# Designing a minibinder against the Erwinia pyrifoliae tail fiber assembly protein

The residue to notice on this target is a tryptophan in a loop, next to a helix that offers a tyrosine, a glutamate and a histidine. A second helix adds another histidine, a leucine and a phenylalanine. The target is the tail fiber assembly protein from Erwinia pyrifoliae (possibly one domain of it), and the binder is a 64-residue minibinder.

Target sequence: MKKYGIFKNYIPTPGTHAGALAAQFSAQFICDAQGNDWYELQHSFSDDTIKIVYDSAGVIQCASTDASTLWPSDACIAEINKNQLPKDFELPINTDGWQFDGKKIVPRAYTQEELQEKAGLIKENLLQLASDKIAPLRDAQELDIATDNEINELKLWMTYRVQINRIDITNAPNIKWPGMPDVSRR

Starting binder sequence: SFTPEEIEAMEEIFVEVGSEQIKEFEKMAKNGKLSPESFRKLLQNFKQKFIAKFLEWLKEKKEQ

Modelled complex:
Amino acid sequence: MKKYGIFKNYIPTPGTHAGALAAQFSAQFICDAQGNDWYELQHSFSDDTIKIVYDSAGVIQCASTDASTLWPSDACIAEINKNQLPKDFELPINTDGWQFDGKKIVPRAYTQEELQEKAGLIKENLLQLASDKIAPLRDAQELDIATDNEINELKLWMTYRVQINRIDITNAPNIKWPGMPDVSRR
Amino acid sequence: SFTPEEIEAMEEIFVEVGSEQIKEFEKMAKNGKLSPESFRKLLQNFKQKFIAKFLEWLKEKKEQ
């Protein structure tokens, strides 16, 4: 298994073509811990393997069959055979739920702090959504021009917002999110 | 500095990579995925691909 990293920025030797590109075009160059340049190294992989880019915690950030599409700055890279991929693993990566344990791709183990942060963002987004729905409905009620449907919708959204506000994110990931009101208008 | 032959290669690579990037830009715009962040990422990718292809051209030239 080919593994390289951590890749860091470096300044190519002055007087070389790489040095001229860095100096004259502000081109960025990265190399691994052994000084292997990424523009050179990316040609060393097989076309039929998967290359994964992962951080120091092992979290996979991107992956491709074509290494030239990857830029492993402040990260590591590993070459994985297609027959070693987990069943649910798909390209391109659209999730943060995979990590590399040094041998294989495995589901990510989130910390309690990470789980609570995710729940907190969900809670904040739902509170904002409910507030945005409530504002015009409350205005219509205060102006005494709300329809019966608008009054009912206002009550549903206010009830929802109270329920969301009471969610304790320290219970993550075991949180039962209240059902969002679905009010269709014709 | 760069020789006239190297500059000509840069121009050809610039056009080749640039046309690929324009296609990707248009795809992002049509799919509603264009943002300041995705546009900056596209520009960085363009620069990285240009440098990679030019360095590869230089290596192949030396091997001849």

Numbering runs along each chain. The tryptophan is target W71; the others are Y39, E40, H43, H17, L21 and F25. The starting binder covers them mostly with its helix 2, helped by F2 in its N-terminal loop and by E6 and M10 in helix 1. Every structure and every effect below is inferred from a structure prediction model's confidence in the interface; nothing was measured. "The parent" always means the best design so far.

## 1. K to L at position 59

Binder K59, late in helix 2, forms a salt bridge with target E40. If we introduce this substitution, what we will see is much looser binding, at least by prediction, so the parent stays. The model can't place L59 with confidence. The likely reason is charge: leucine has none to pair with E40.

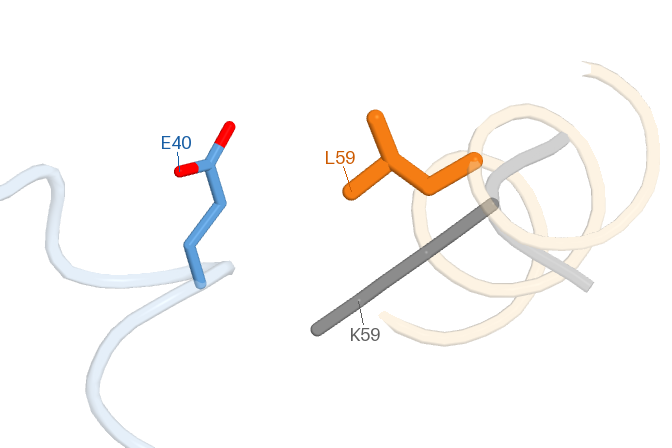
Close-up of K to L at position 59, with the old side chain in gray, the new one in orange and target residue E40 in blue. Dashes in these pictures mark polar contacts in a single prediction; the discussion ignores those that don't recur across predictions.

## 2. I to V at position 51

I51 sits mid-helix 2 and touches target L21, A27 and Y39. The predicted verdict on I to V is improved binding, and V51 is carried into the new parent. V51 meets F29 and Y39, while binder F2 gains F25, and K47 and F50 each lose a contact with F25. That is a trade rather than a clear gain, so the contacts don't really explain the result.

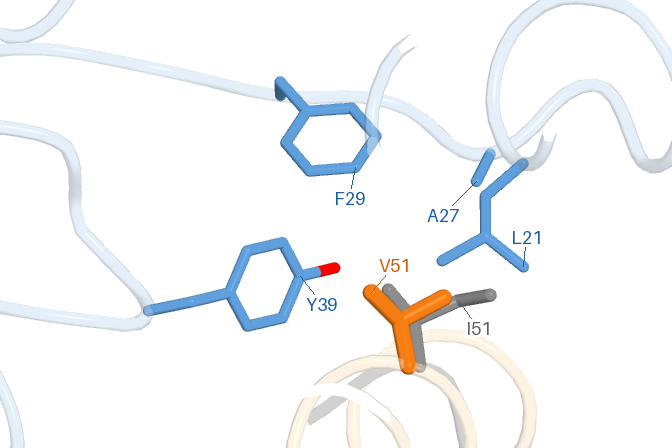
Close-up of I to V at position 51, with target residues L21, A27, F29 and Y39.

## 3. Q to L at position 48

Q48, also in helix 2, rests against target W71. The Q48L variant's affinity probably sinks below the running best in the model's view, and the parent is kept. L48 still touches W71, and neighboring K49 even gains a salt bridge with D66, though V51 loses F29. Nothing in these contacts clearly accounts for the drop.

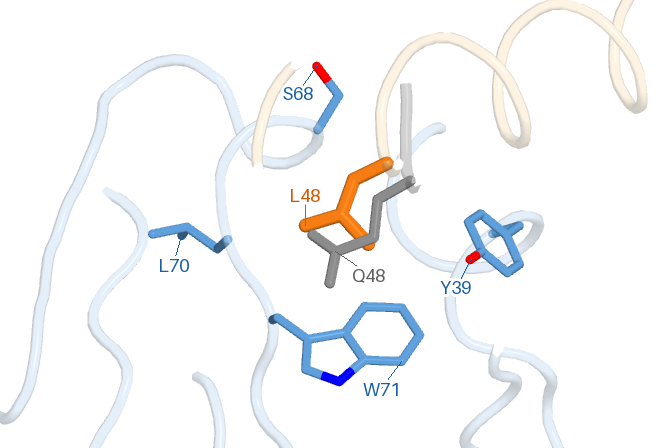
Close-up of Q to L at position 48, with target residues Y39, S68, L70 and W71.

## 4. L to D at position 55

L55 faces target L21, F29 and Y39 from helix 2. One would expect the L55D variant, compared with the running best, to bind the target far more weakly, so the parent stands. D55 has no reliably predicted position. A negative charge is probably a poor replacement for a greasy side chain beside leucine and phenylalanine.

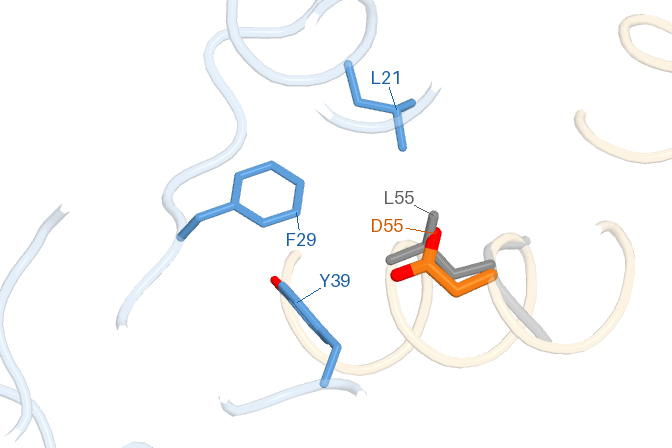
Close-up of L to D at position 55, the variant laid onto the earlier design's pose, with target residues L21, F29 and Y39.

## 5. L to Q at position 55

Same position, same starting contacts, but now a polar side chain without charge. The binder bearing Q55 is predicted to stick to the target much worse than the running best, and the parent is unchanged. Q55 only grazes A18, F29 and Y39. Polarity alone seems enough to spoil this greasy spot.

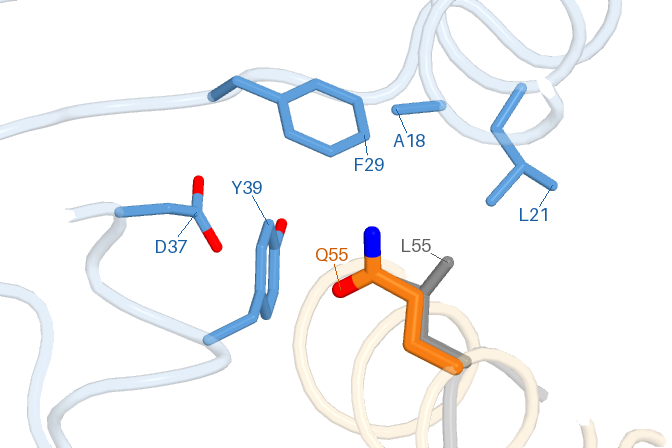
Close-up of L to Q at position 55, with target residues A18, L21, F29, D37 and Y39.

## 6. F to M at position 2, with K to W at position 47

F2, in the N-terminal loop, covers target H17, A20, L21 and F25. K47, in helix 2, hydrogen-bonds to the backbone of S26. If we introduce both substitutions, what we should expect to see is looser binding, so neither is kept. W47 reaches F25 and A27, but M2 makes only slight contact with F25, and binder E6 loses H17. Losing the aromatic ring at position 2 may matter, though the pair can't be separated here.

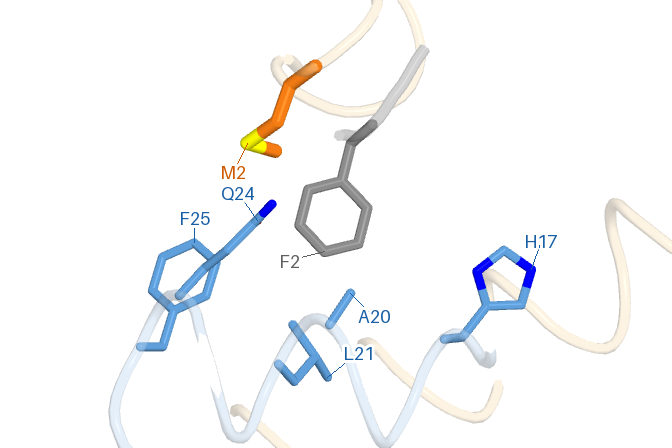
Close-up of F to M at position 2, with target residues H17, A20, L21, Q24 and F25.

## 7. L to M at position 58

L58, near the end of helix 2, touches target H17. The predicted verdict on L to M is reduced binding, and the parent remains. M58 still meets H17, while F2 loses F25. Methionine is the more flexible side chain, which may make it a less settled partner.

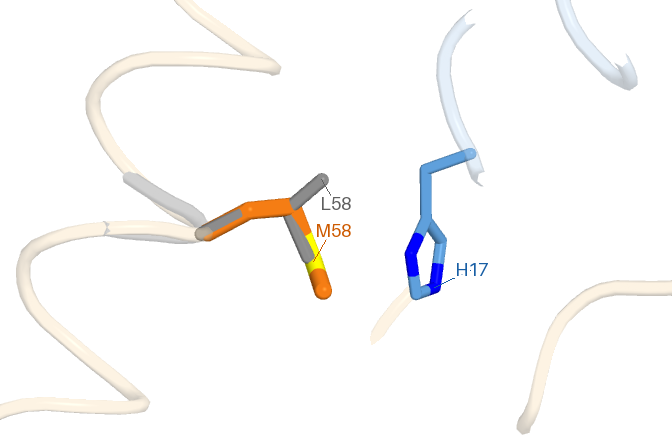
Close-up of L to M at position 58, with target residue H17.

## 8. E to I at position 6, with K to I at position 59

E6, in helix 1, hydrogen-bonds to target H17 and rests against it; K59 holds its salt bridge with E40. The double variant's affinity probably sinks far below the running best, according to the model, so the parent is retained. Neither isoleucine gets a confident placement. Isoleucine can supply neither the hydrogen bond nor the salt bridge, but the two losses aren't separated.

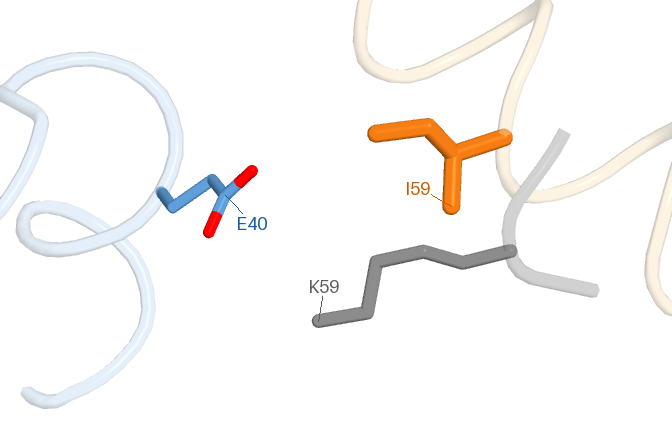
Close-up of K to I at position 59, with target residue E40.

## 9. N to V at position 45, with L to V at position 58

N45, early in helix 2, has no lasting target contact, and L58 touches H17. One would expect this variant, compared with the running best, to bind the target more tightly in the model, and both valines join the parent. V45 now meets T69 and V58 keeps H17. Q48 also gains hydrogen bonds to W38 and Q42. The new T69 contact may help, but the credit can't be divided.

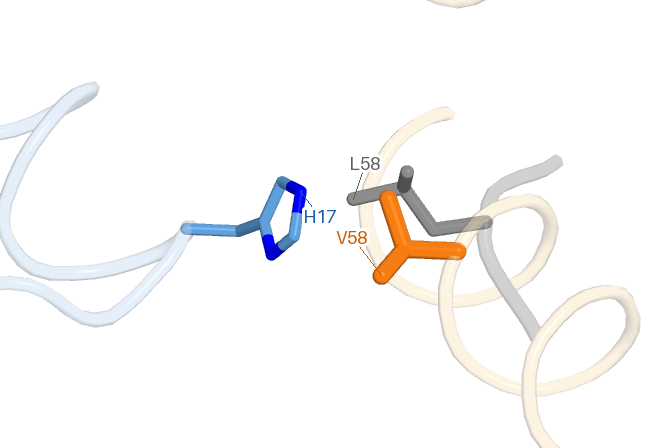
Close-up of L to V at position 58, with target residue H17.

## 10. V to E at position 58

V58 now touches H17. The binder bearing E58 is predicted to stick to the target worse than the running best, so V58 stays. E58 keeps the H17 contact and adds a hydrogen bond to it, yet F2 loses L21 and Q48 loses its bond to Q42. Those losses elsewhere may outweigh the local gain.

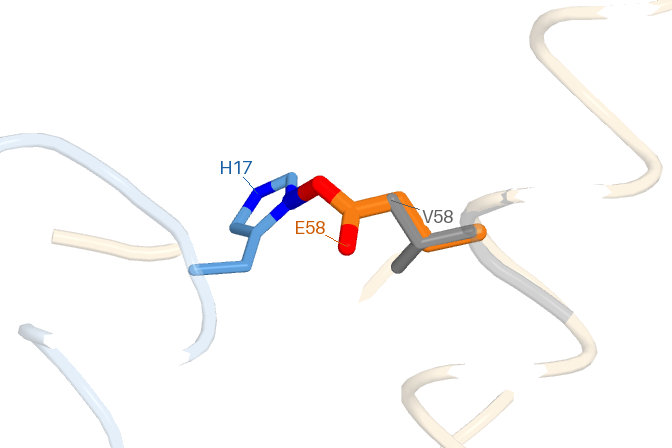
Close-up of V to E at position 58, with target residue H17.

## 11. F to V at position 2

F2 still covers H17, A20, L21 and F25. If we introduce valine alone here, what we will see, by prediction, is looser binding, and the parent keeps F2. V2 has no steady contact with the target, and binder M10 loses F25. Valine is probably just too small to replace the ring.

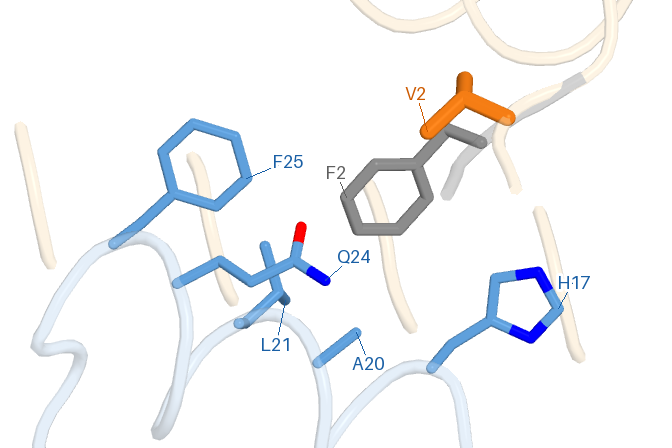
Close-up of F to V at position 2, with target residues H17, A20, L21, Q24 and F25.

## 12. V to H at position 45, with V to M at position 51

V45 meets T69, and V51 meets F29 and Y39. The predicted verdict on the pair is strongly reduced binding, so both valines remain. Oddly, the local contacts grow: H45 hydrogen-bonds to S68 and touches T69, while M51 reaches L21, A27, F29 and Y39. The contacts don't explain the drop, and neither substitution can be singled out.

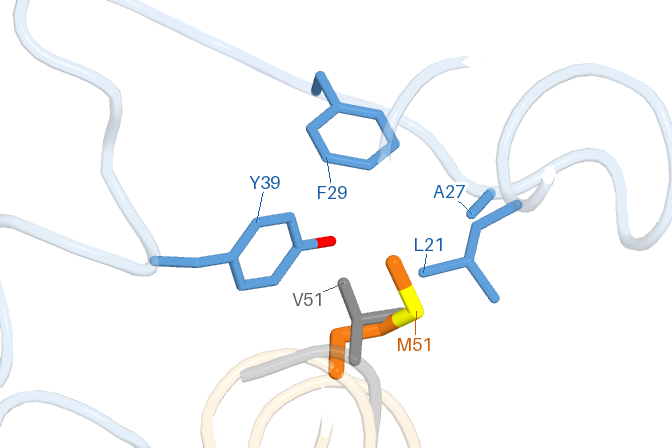
Close-up of V to M at position 51, with target residues L21, A27, F29 and Y39.

## 13. Q to V at position 48, with K to E at position 62

Q48 now hydrogen-bonds to W38, Q42 and the backbone of S68 and L70, and touches Y39 and W71. K62, near the C-terminus, only brushes H17. This variant's affinity probably stays level with the running best, and the parent isn't replaced. V48 gives up the hydrogen bonds but keeps Y39 and W71; E62 still only brushes H17. A new contact between Q44 and W71 may help compensate.

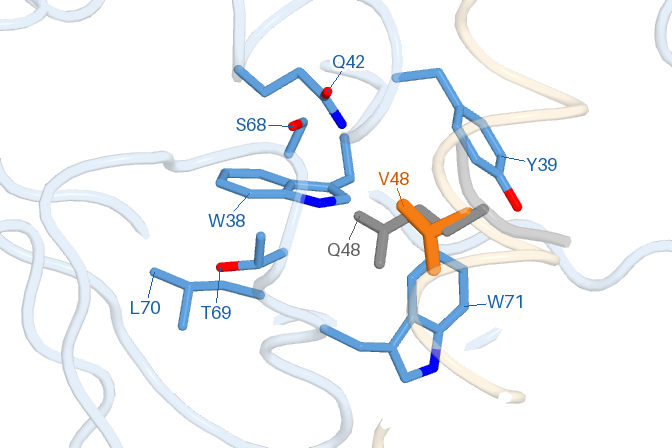
Close-up of Q to V at position 48, with target residues W38, Y39, Q42, S68, T69, L70 and W71.

## 14. K to Q at position 47, with Q to N at position 48

In this parent K47 has no steady target contact, while Q48 has the full polar set just described. One would expect the variant, compared with the running best, to bind the target more tightly, again by prediction, and Q47 and N48 are carried forward. Q47 hydrogen-bonds to Y39 and the backbone of Q28. N48 keeps its bonds to Q42 and the backbone of S68 and L70, but not the one to W38. The added polar contacts at 47 are a plausible reason, not an isolated one.

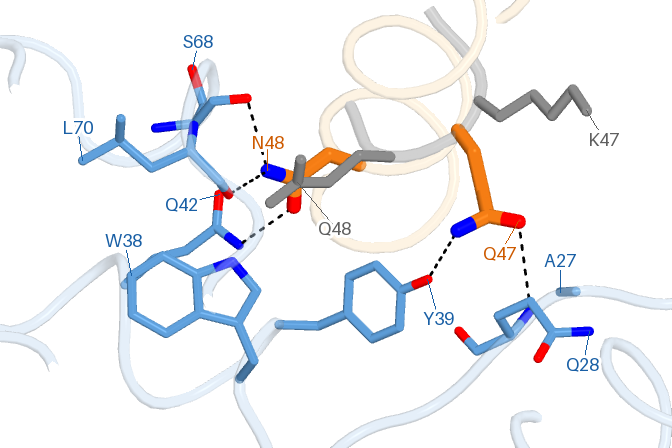
Close-up of Q to N at position 48 and K to Q at position 47, with target residues A27, Q28, W38, Y39, Q42, S68 and L70.

## 15. S to G at position 1

S1 uses its backbone, not its side chain, to hydrogen-bond to target Q24. The binder bearing G1 is predicted to stick to the target as well as the running best, and S1 stays. G1 makes the same backbone bond, which probably explains why losing the side chain costs so little.

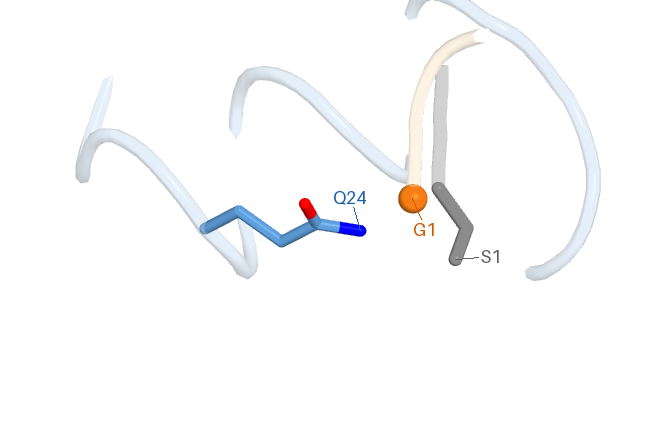
Close-up of S to G at position 1, with target residue Q24.

## 16. E to D at position 6, with N to Q at position 48

E6 hydrogen-bonds to H17; N48 bonds to Q42 and the S68 and L70 backbone, and touches W71. If we introduce both substitutions, what we will see is looser binding, as modelled, so the parent holds. D6 keeps the H17 bond, and Q48 regains W38 and Y39. But Q47 loses its hydrogen bonds to Y39 and the Q28 backbone, which may be the cost.

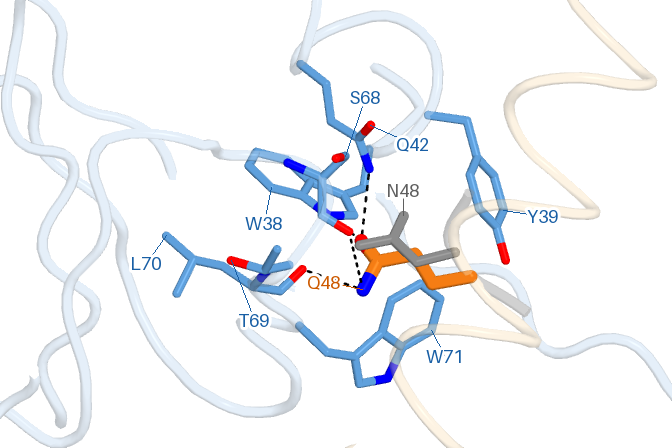
Close-up of N to Q at position 48, with target residues W38, Y39, Q42, S68, T69, L70 and W71.

## 17. A to K at position 52

A52, in the middle of helix 2, touches Y39. The predicted verdict on A to K is improved binding, and K52 enters the parent. K52 lies against Q42 and H43 instead, and binder E56 gains H43, while L55 loses F29. The longer side chain probably helps by reaching polar residues that alanine can't.

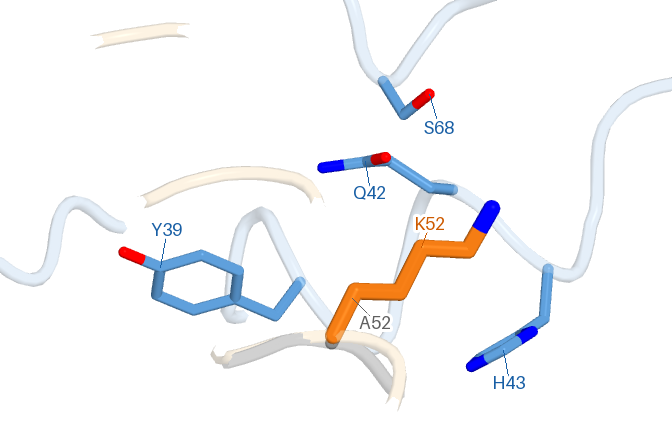
Close-up of A to K at position 52, with target residues Y39, Q42, H43 and S68.

## 18. E to P at position 6, with E to P at position 56

E6 hydrogen-bonds to H17 from helix 1, and E56 touches H43 from helix 2. This variant's affinity probably sinks far below the running best, in the model's estimate, so both glutamates stay. P6 has no steady contact, P56 still touches H43, and F2 loses L21 and F25. Proline tends to disrupt helices, a likely problem at both sites, though the two aren't tested apart.

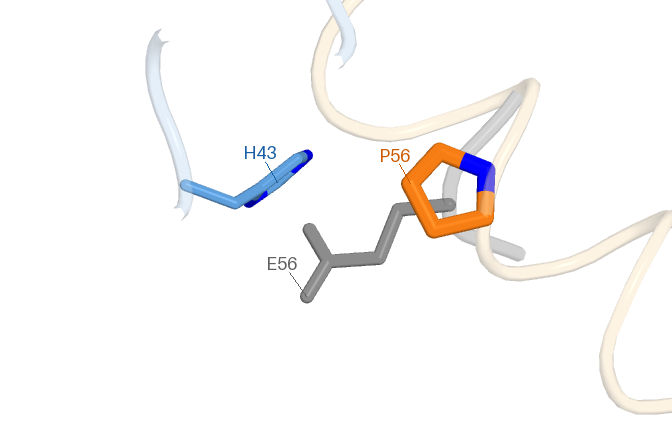
Close-up of E to P at position 56, with target residue H43.

## The final design

The best design is the parent that came out of variant 17. It carries V45, Q47, N48, V51, K52 and V58, and its predicted binding is much stronger than the starting design's.

Final binder sequence: SFTPEEIEAMEEIFVEVGSEQIKEFEKMAKNGKLSPESFRKLLQVFQNKFVKKFLEWVKEKKEQ

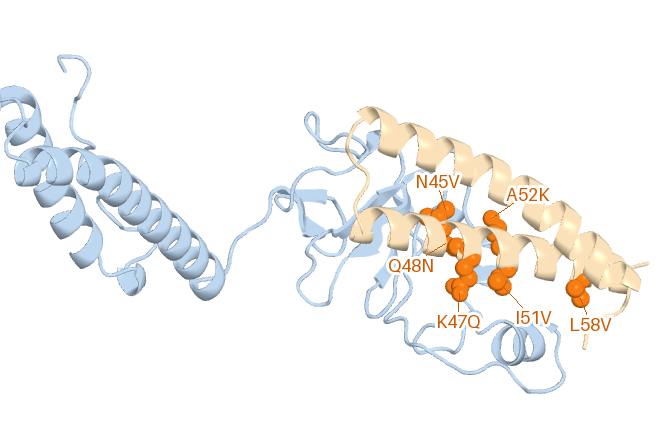
The whole final complex, with the target in pale blue, the binder in pale orange and the side chains that differ from the start as orange spheres.

## What this target wants from a binder

The predictions favor a greasy core flanked by polar contacts. At binder position 55, keep leucine against A18, L21 and H17; both polar replacements are predicted to be very costly. At position 2, keep phenylalanine for H17, A20, L21 and F25: valine alone is too little, and methionine also fares badly, though alongside another change. Valine is favored at 51, facing L21, F29 and Y39, and at 58 against H17 it looks better than glutamate. Its edge over leucine at 58, like the value of valine at 45 beside T69, rests on a paired change.

Around that core, keep a positive charge at 59 for E40, since leucine there is predicted to be very harmful. Lysine at 52 suits Q42 and H43. Glutamine at 47 and asparagine at 48 work well together near Y39, Q42 and the S68 to L70 backbone, but their separate shares are unknown, and valine at 48 roughly held level in its own pair. Glutamate at 6 is the safe choice for H17, though every change there came with another. Avoid proline within the helices, and don't judge a substitution by its contact list alone: several variants gain contacts and are still predicted to bind more weakly.